User: An aspartate sits beside a patch of small and hydrophobic residues on the beta-barrel domain of Neisseria transferrin-binding protein B. How does this nanobody meet that site?

Target: MVSKNFSHNTAKYTAPSGNMNTSVTVDGRTIDLSKANEAFRFKEEIAAAEGNISTRQTLLSGRKYSHVRFGGQGMGVVDANYRPTHYHDTFAIGNITPLNGADAMPTSGKATYIGDAVVGTAGVLLSSQSKFNVDFGAKTIKGYIDTAYEIPLSGKIVGASFSGDQDGVTMKGNFFGPKAAELGGVFSAEHRNSSYQGAFGAKKQ

Starting nanobody: QVQLVESGGALVQPGGSLRLSCAASGFTGLPGFMRWYRQAPGKEREWVAGMIPIDGSTSYEDSVKGRFTISRDDARNTVYLQMNSLKPEDTAVYYCNVADGDDYWGQGTQVTVSS

Structure prediction before any mutation:
């Protein structure tokens, strides 16, 4: 599950391919995940300028999360008219909670999830915090990403997936691990003259 | 070592103005999120204003919108909160907060709005 922005003109959800321990491919670009667990919360890498790419940054969830890998890649690019543009590739992948068996999605009860987020703006990725309240009986998820303000997220659960589209904020995600131990996803939010794309992950409390 | 030190809190009359400052040190780059919170006696700490330095965007809690302005001085690594048209309900300890992967908090500065 992915979100992409190019000069604030286009953001889209795509199906990523890959493995949470090795690599993920987002819209034809591959991000190396093999060193993510060297850090507890986030592993960051920043690359020097190369060709028409003026900046490149990755920010990846670390060993704090057992069942989901989330994060992204931010890039600054100079186009043919010498105008700077930027990209945010964000993702959340991992071991999706099964619908059957001992490890299946809960069908009743409520849970609080506390976690982290990656927020992309101006070709740069910023680390942040996330919190969610999930009602498995009502099949609702509500939460926020804690940036300069709390970006509200609200959605519905279908199987081990969730999605939402409310007040200029969209999200898509999954529950990961046994009995929805973790959750993660991607979001897009409009704020004044800026558009943000990000990823989040959180652990059941 | 990261440190945040607030200053500028005072006793003022309703309708008055104050400018709070938050001097930041120990950061090796541009902070991710800069915020002001406040806490009135017996209440939980509440968000007042925030900004994202890299793109210059700002956000405000509804009750202060139009009266308060958050800003930053790049040269001095200092965050400001300009508070105009102050009301008694603005009485609180004001805290500077910087989020850059981890949360960093200042010690707070007291603002009292009273006749």
């Amino acid at each position: 599950m992915v979100s992409k922005n190019f000069s604030h003109n286009t953001a889209k959800y795509t199906a990523p391919s890959g493995n949470m321990n090795t690599s993920v491919t987002v819209d034809g670009r591959t991000i190396d995940l093999s060193k993510a667990n060297e850090a507890f919360r986030f592993k960051e890498e920043i690359a020097a300028a190369e060709g028409n790419i003026s900046t490149r940054q990755t920010l990846l969830s670390g060993r704090k999360y057992s069942h989901v890998r989330f994060g992204g890649q931010g890039m600054g690019v100079v186009d043919a008219n010498y105008r700077p543009t930027h990209y945010h590739d964000t993702f959340a992948i991992g071991n999706i909670t099964p619908l059957n068996g001992a490890d299946a999605m809960p069908t009743s009860g409520k849970a609080t999830y506390i976690g982290d987020a990656v927020v992309g703006t101006a070709g740069v990725l910023l680390s942040s915090q996330s919190k969610f309240n999930v009602d498995f009986g009502a099949k609702t998820i509500k939460g926020y990403i804690d940036t300069a303000y709390e970006i509200p997220l609200s959605g519905k659960i279908v199987g081990a997936s969730f999605s939402g589209d409310q007040d200029g904020v969209t999200m898509k995600g999954n529950f990961f691990g046994p009995k929805a131990a973790e959750l993660g996803g991607v979001f897009s939010a409009e704020h004044r003259n800026s558009s943000y794309q990000g990823a989040f992950g959180a652990k059941k409390q | 070592q990261v440190q945040l030190v607030e200053s500028g809190g005072a006793l003022v009359q309703p309708g008055g103005s104050l400018r709070l400052s938050c001097a930041a040190s120990g950061f090796t780059g541009l902070p991710g999120f800069m915020r002001w919170y406040r806490q009135a006696p017996g209440k939980e700490r509440e968000w007042v204003a925030g900004m994202i330095p890299i793109d210059g965007s700002t956000s405000y809690e509804d009750s202060v919108k139009g009266r308060f302005t958050i800003s930053r001085d790049d040269a001095r690594n200092t965050v400001y909160l300009q508070m105009n048209s102050l009301k008694p309900e603005d009485t609180a300890v004001y805290y500077c907060n910087v989020a850059d992967g981890d949360d960093y908090w200042g010690q707070g500065t007291q603002v009292t709005v009273s006749s």

Model: Every structure and binding effect here is computed, with nothing measured. Numbering runs sequentially along each chain, without an antibody scheme. The binder's Phe33 rests on a target patch including Val119, Leu126 and Ala148. Its Arg35 forms a salt bridge with target Asp146, and its Trp47 lies against target Ala148 and Tyr149.

User: Does swapping in P31R and A99K improve or worsen binding?

Model: The prediction improves, making this mutant the parent. Neither original residue holds a steady contact. Now CDR1's Arg31 pairs with target Glu44, while CDR3's Lys99 pairs with target Asp146 and hydrogen-bonds to Gln129. Both plausibly help by reaching acidic partners, though their shares are unknown.

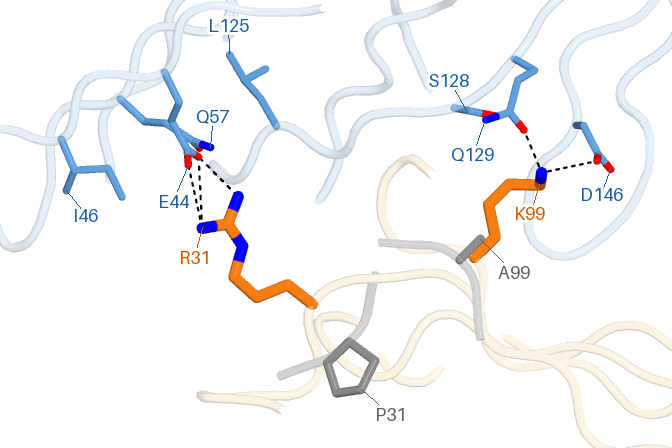
P31R and A99K near target Glu44 and Asp146, with old side chains gray, new ones orange and target residues blue. These views use one predicted model apiece and draw its polar contacts as dashes; the discussion ignores those that don't recur across predictions.

User: Is binding preserved with D55K and K99R?

Model: No, predicted binding drops. CDR2's Asp55 hydrogen-bonds to target Thr121, whereas lysine only grazes Ser194. Arg99 keeps the target Asp146 salt bridge but loses lysine's packing against Ser128. Either swap could be responsible.

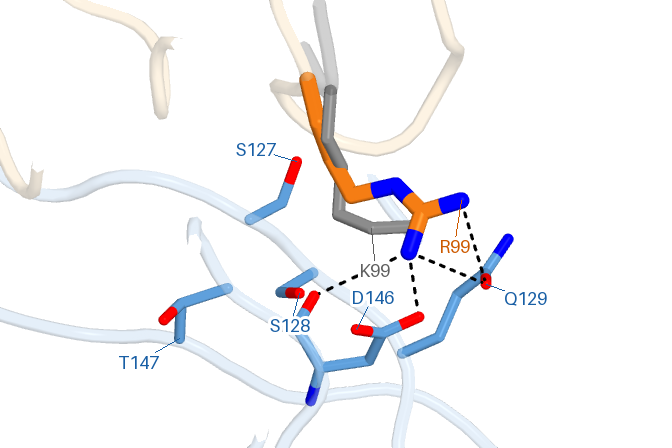
K99R near target Ser128, Gln129 and Asp146.

User: Which binds more strongly, R31Y or the parent?

Model: The parent, in the model. Tyrosine gives up the salt bridge to target Glu44 and finds no lasting replacement, suggesting that a long, positive side chain suits this position better.

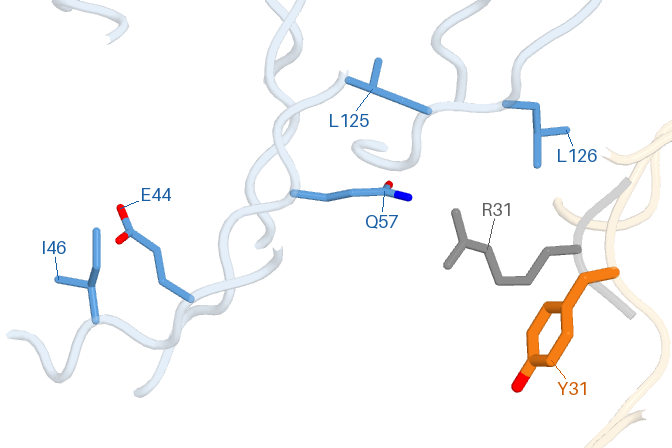
R31Y near target Glu44, Ile46 and Gln57.

User: Do R31P and R35H help or hurt?

Model: They hurt predicted binding badly, leaving no reliable pose. In the parent, Arg31 pairs with target Glu44, and Arg35 grips target Asp146 and the Thr147 backbone. Since the starting binder docks with Pro31, suspicion falls on the shorter, mostly neutral His35.

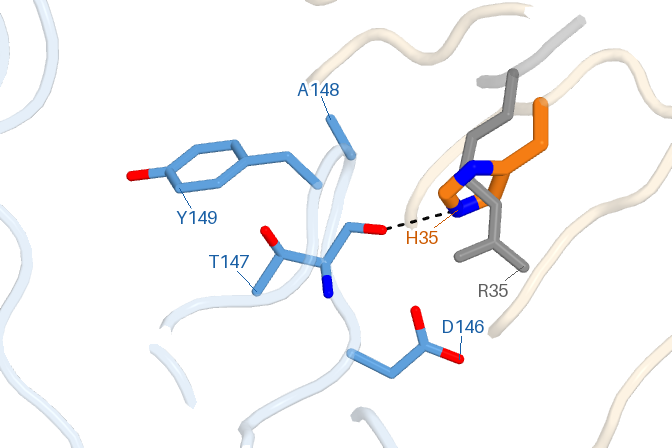
R35H near target Asp146, Thr147 and Ala148.

User: Does binding survive G50Q with I52T?

Model: No, it is predicted to fall sharply, and the docking becomes uncertain. In the parent's CDR2, Gly50 skims target Ala148 and Ile52 leans on Tyr196. Glutamine may crowd the interface, but this pair cannot separate the swaps.

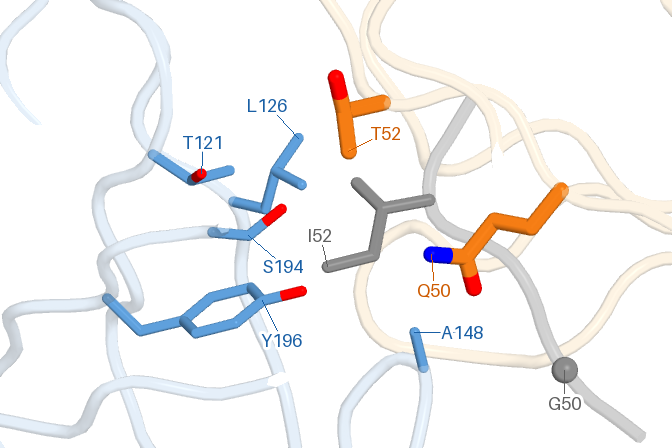
G50Q and I52T near target Ala148 and Tyr196.

User: How does F33L with G101P rank against the parent?

Model: Far below it computationally, with no trustworthy pose. The parent's Phe33 covers the target's Leu126 patch, and its Gly101 backbone hydrogen-bonds to target Arg41, Ser127 and Gln129. Leucine offers less surface, while proline restricts the backbone and lacks an amide hydrogen, so both are suspects.

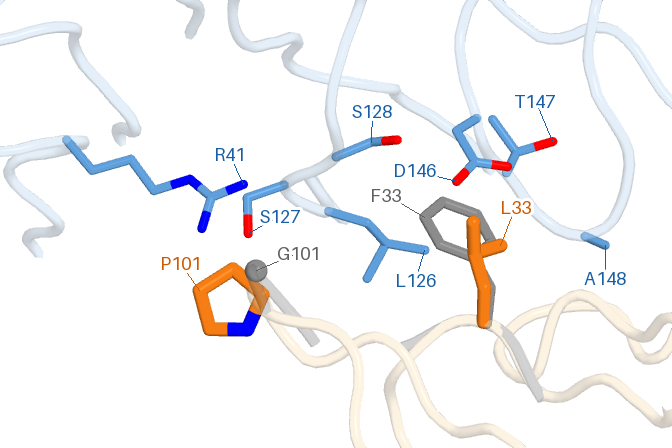
F33L and G101P near target Leu126 and Arg41, with the mutant overlaid on the parent's pose.

User: Is binding better or worse with G32L and I52T?

Model: Better, as predicted, so both swaps carry forward. Thr52 keeps isoleucine's contact with target Tyr196, adds a hydrogen bond to it and touches Thr121, although binder Asp55 loses its bond there. CDR1's Gly32 only brushes target Leu126, and Leu32 has no stable contact. The credit stays shared, but tolerance of threonine here points to G50Q as the earlier problem.

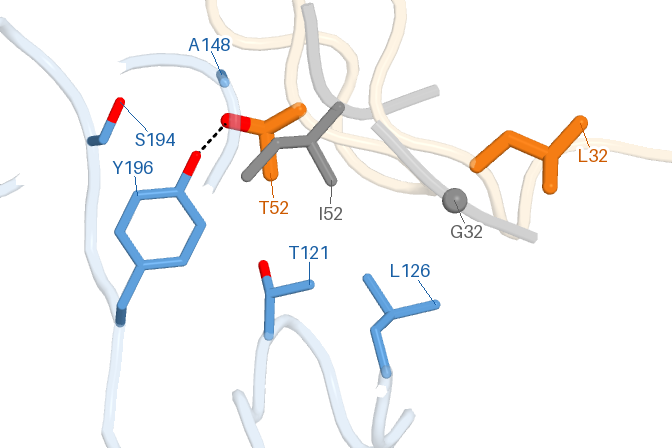
G32L and I52T near target Thr121, Leu126 and Tyr196.

User: Is binding retained with F33M and K99R?

Model: No, the model shows a large loss and cannot place the binder reliably. Flexible methionine may poorly replace a flat ring on the target's Leu126 patch, but the binder's Lys99, which pairs with target Asp146, changes too.

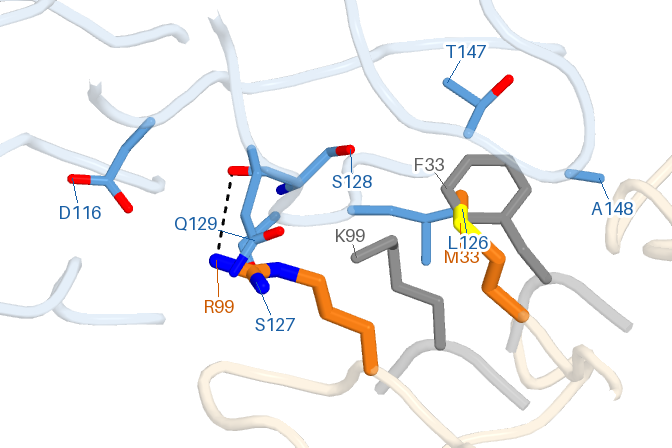
F33M and K99R near target Leu126, Ser128 and Gln129.

User: Which is stronger, D102G or the parent?

Model: The parent, by a wide predicted margin. CDR3's Asp102 forms a salt bridge with target Arg41, whereas glycine merely grazes Gln129. Hydrogen bonds gained elsewhere do not compensate. The lost charge probably matters, and glycine may also loosen the loop.

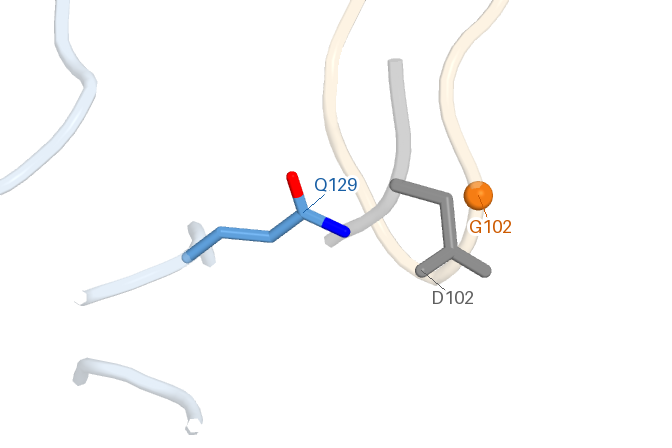
D102G near target Gln129, with the parent overlaid on the mutant's pose.

User: Do K99R and G101A raise or lower affinity?

Model: They lower predicted affinity. Arg99 pairs with target Asp146 and Glu150, but loses lysine's Ser128 packing and Gln129 hydrogen bond. Ala101 keeps glycine's backbone bond and touches target Arg41, while binder Asp102 loses its salt bridge there. That loss may outweigh the gains, echoing D102G.

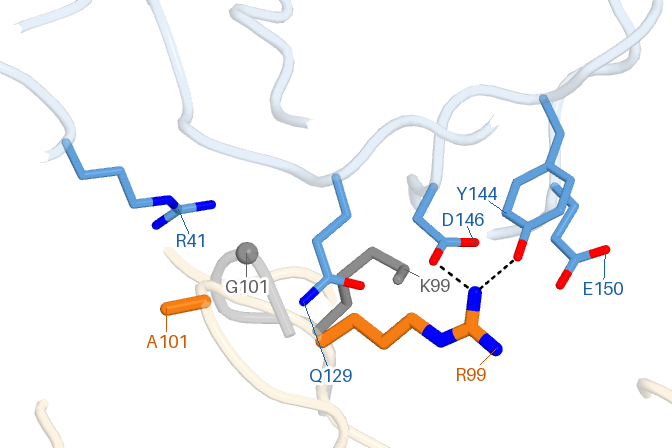
K99R and G101A near target Arg41, Asp146 and Glu150, with the parent overlaid on the mutant's pose.

User: Does binding hold with F33Q alone?

Model: No, computed binding drops steeply and no dependable pose emerges. This isolates the binder's Phe33: polar glutamine apparently cannot replace its ring against target Val119, Leu126, Thr147, Ala148 and Tyr196.

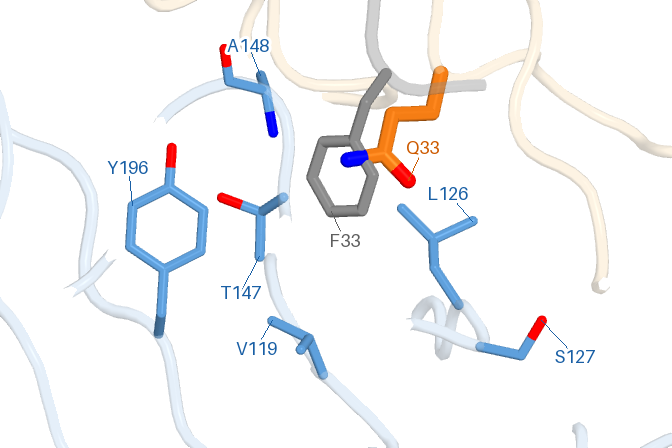
F33Q near target Val119, Leu126 and Ala148.

User: How does P53V compare with the parent?

Model: The mutant is predicted to be stronger and becomes the parent. CDR2's Pro53 touches target Leu126, yet valine has no persistent contact. Binder Asp55 regains its hydrogen bond to target Thr121 as Thr52 loses its packing there. The contacts do not clearly explain the gain; removing proline may let the loop settle.

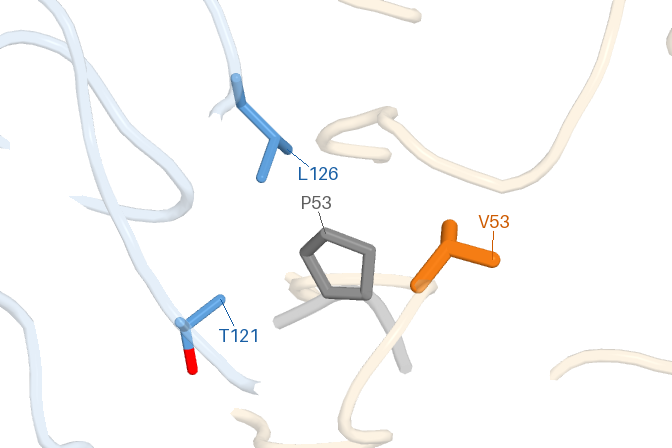
P53V near target Thr121 and Leu126.

User: Do S57W and G101N strengthen or weaken binding?

Model: They greatly weaken it in the model. CDR2's Ser57 has only glancing contacts, whereas tryptophan presses against target Ala148, Tyr149, His191 and Tyr196. Asn101 keeps glycine's backbone bonds and adds a bond to target Ser127. Binder Arg31 and Lys99 lose some packing, so the added bulk may unsettle the fit, but the cause is unclear.

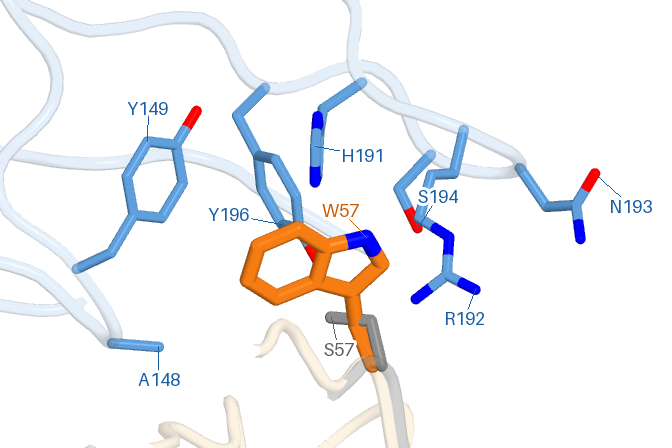
S57W near target Tyr149, His191 and Tyr196.

User: Is binding maintained with F33S?

Model: No, it is predicted to be much weaker, without a credible pose. Small, polar serine presumably leaves bare the target's Val119 and Leu126, which phenylalanine covers.

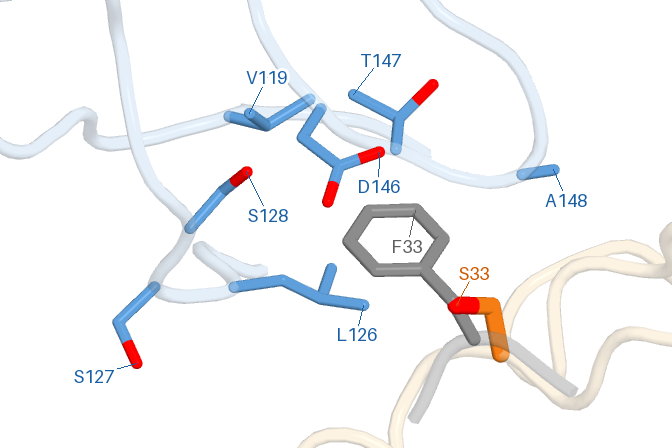
F33S near target Val119 and Leu126, with the mutant overlaid on the parent's pose.

User: Which ranks higher, R31Y with D55I or the parent?

Model: The parent is expected to bind far more strongly. Its Arg31 now hydrogen-bonds to target Gln57, and its Asp55 to target Thr121. Tyrosine and isoleucine still touch those partners but lose both bonds, suggesting that packing cannot replace polar pairing here.

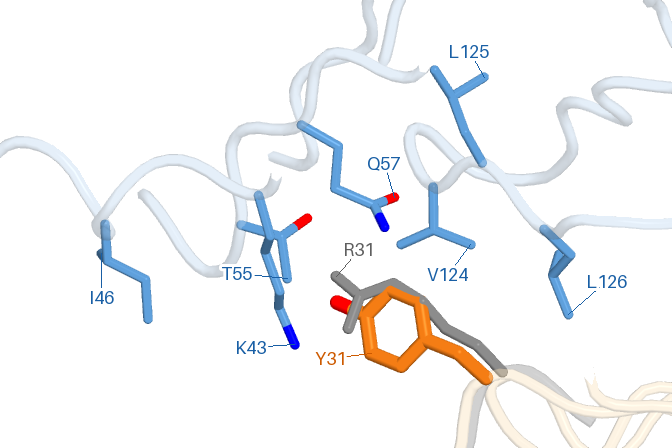
R31Y near target Lys43, Gln57 and Val124.

User: Which design is best overall?

Model: The one carrying P31R, G32L, I52T, P53V and A99K. It is predicted to bind far better than the start, with a confidently modelled interface.

Final nanobody: QVQLVESGGALVQPGGSLRLSCAASGFTGLRLFMRWYRQAPGKEREWVAGMTVIDGSTSYEDSVKGRFTISRDDARNTVYLQMNSLKPEDTAVYYCNVKDGDDYWGQGTQVTVSS

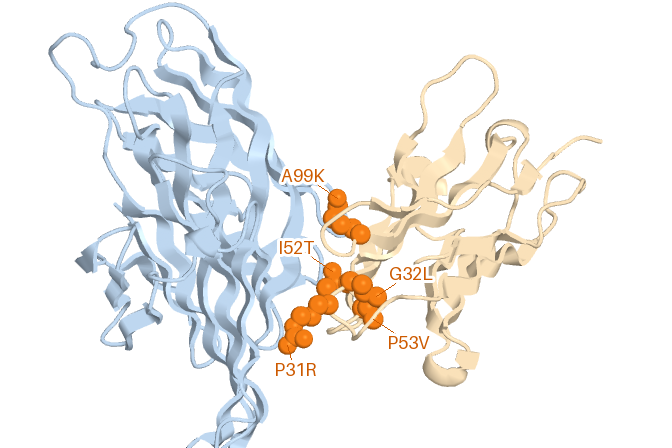
The final complex, with the target pale blue, the binder pale orange and side chains differing from the start as orange spheres.

User: What does this target want from a binder?

Model: The predictions favor an aromatic Phe33 on the target's Val119, Leu126 and Ala148 patch, with binder Trp47, never varied, against target Tyr149. Around that core they favor matched charges: binder Arg35 and Lys99 at target Asp146, and binder Asp102 at target Arg41. The binder's Arg31, Thr52 and Asp55 supply hydrogen bonds to target Gln57, Tyr196 and Thr121, respectively, and valine is preferred to proline at binder position 53.

On the binder, the clearest things to avoid are polar replacements for Phe33, tyrosine at 31 and glycine at 102. Arginine at 99 and larger residues at 50, 57 or 101 also look unfavorable, though they appear only in paired swaps.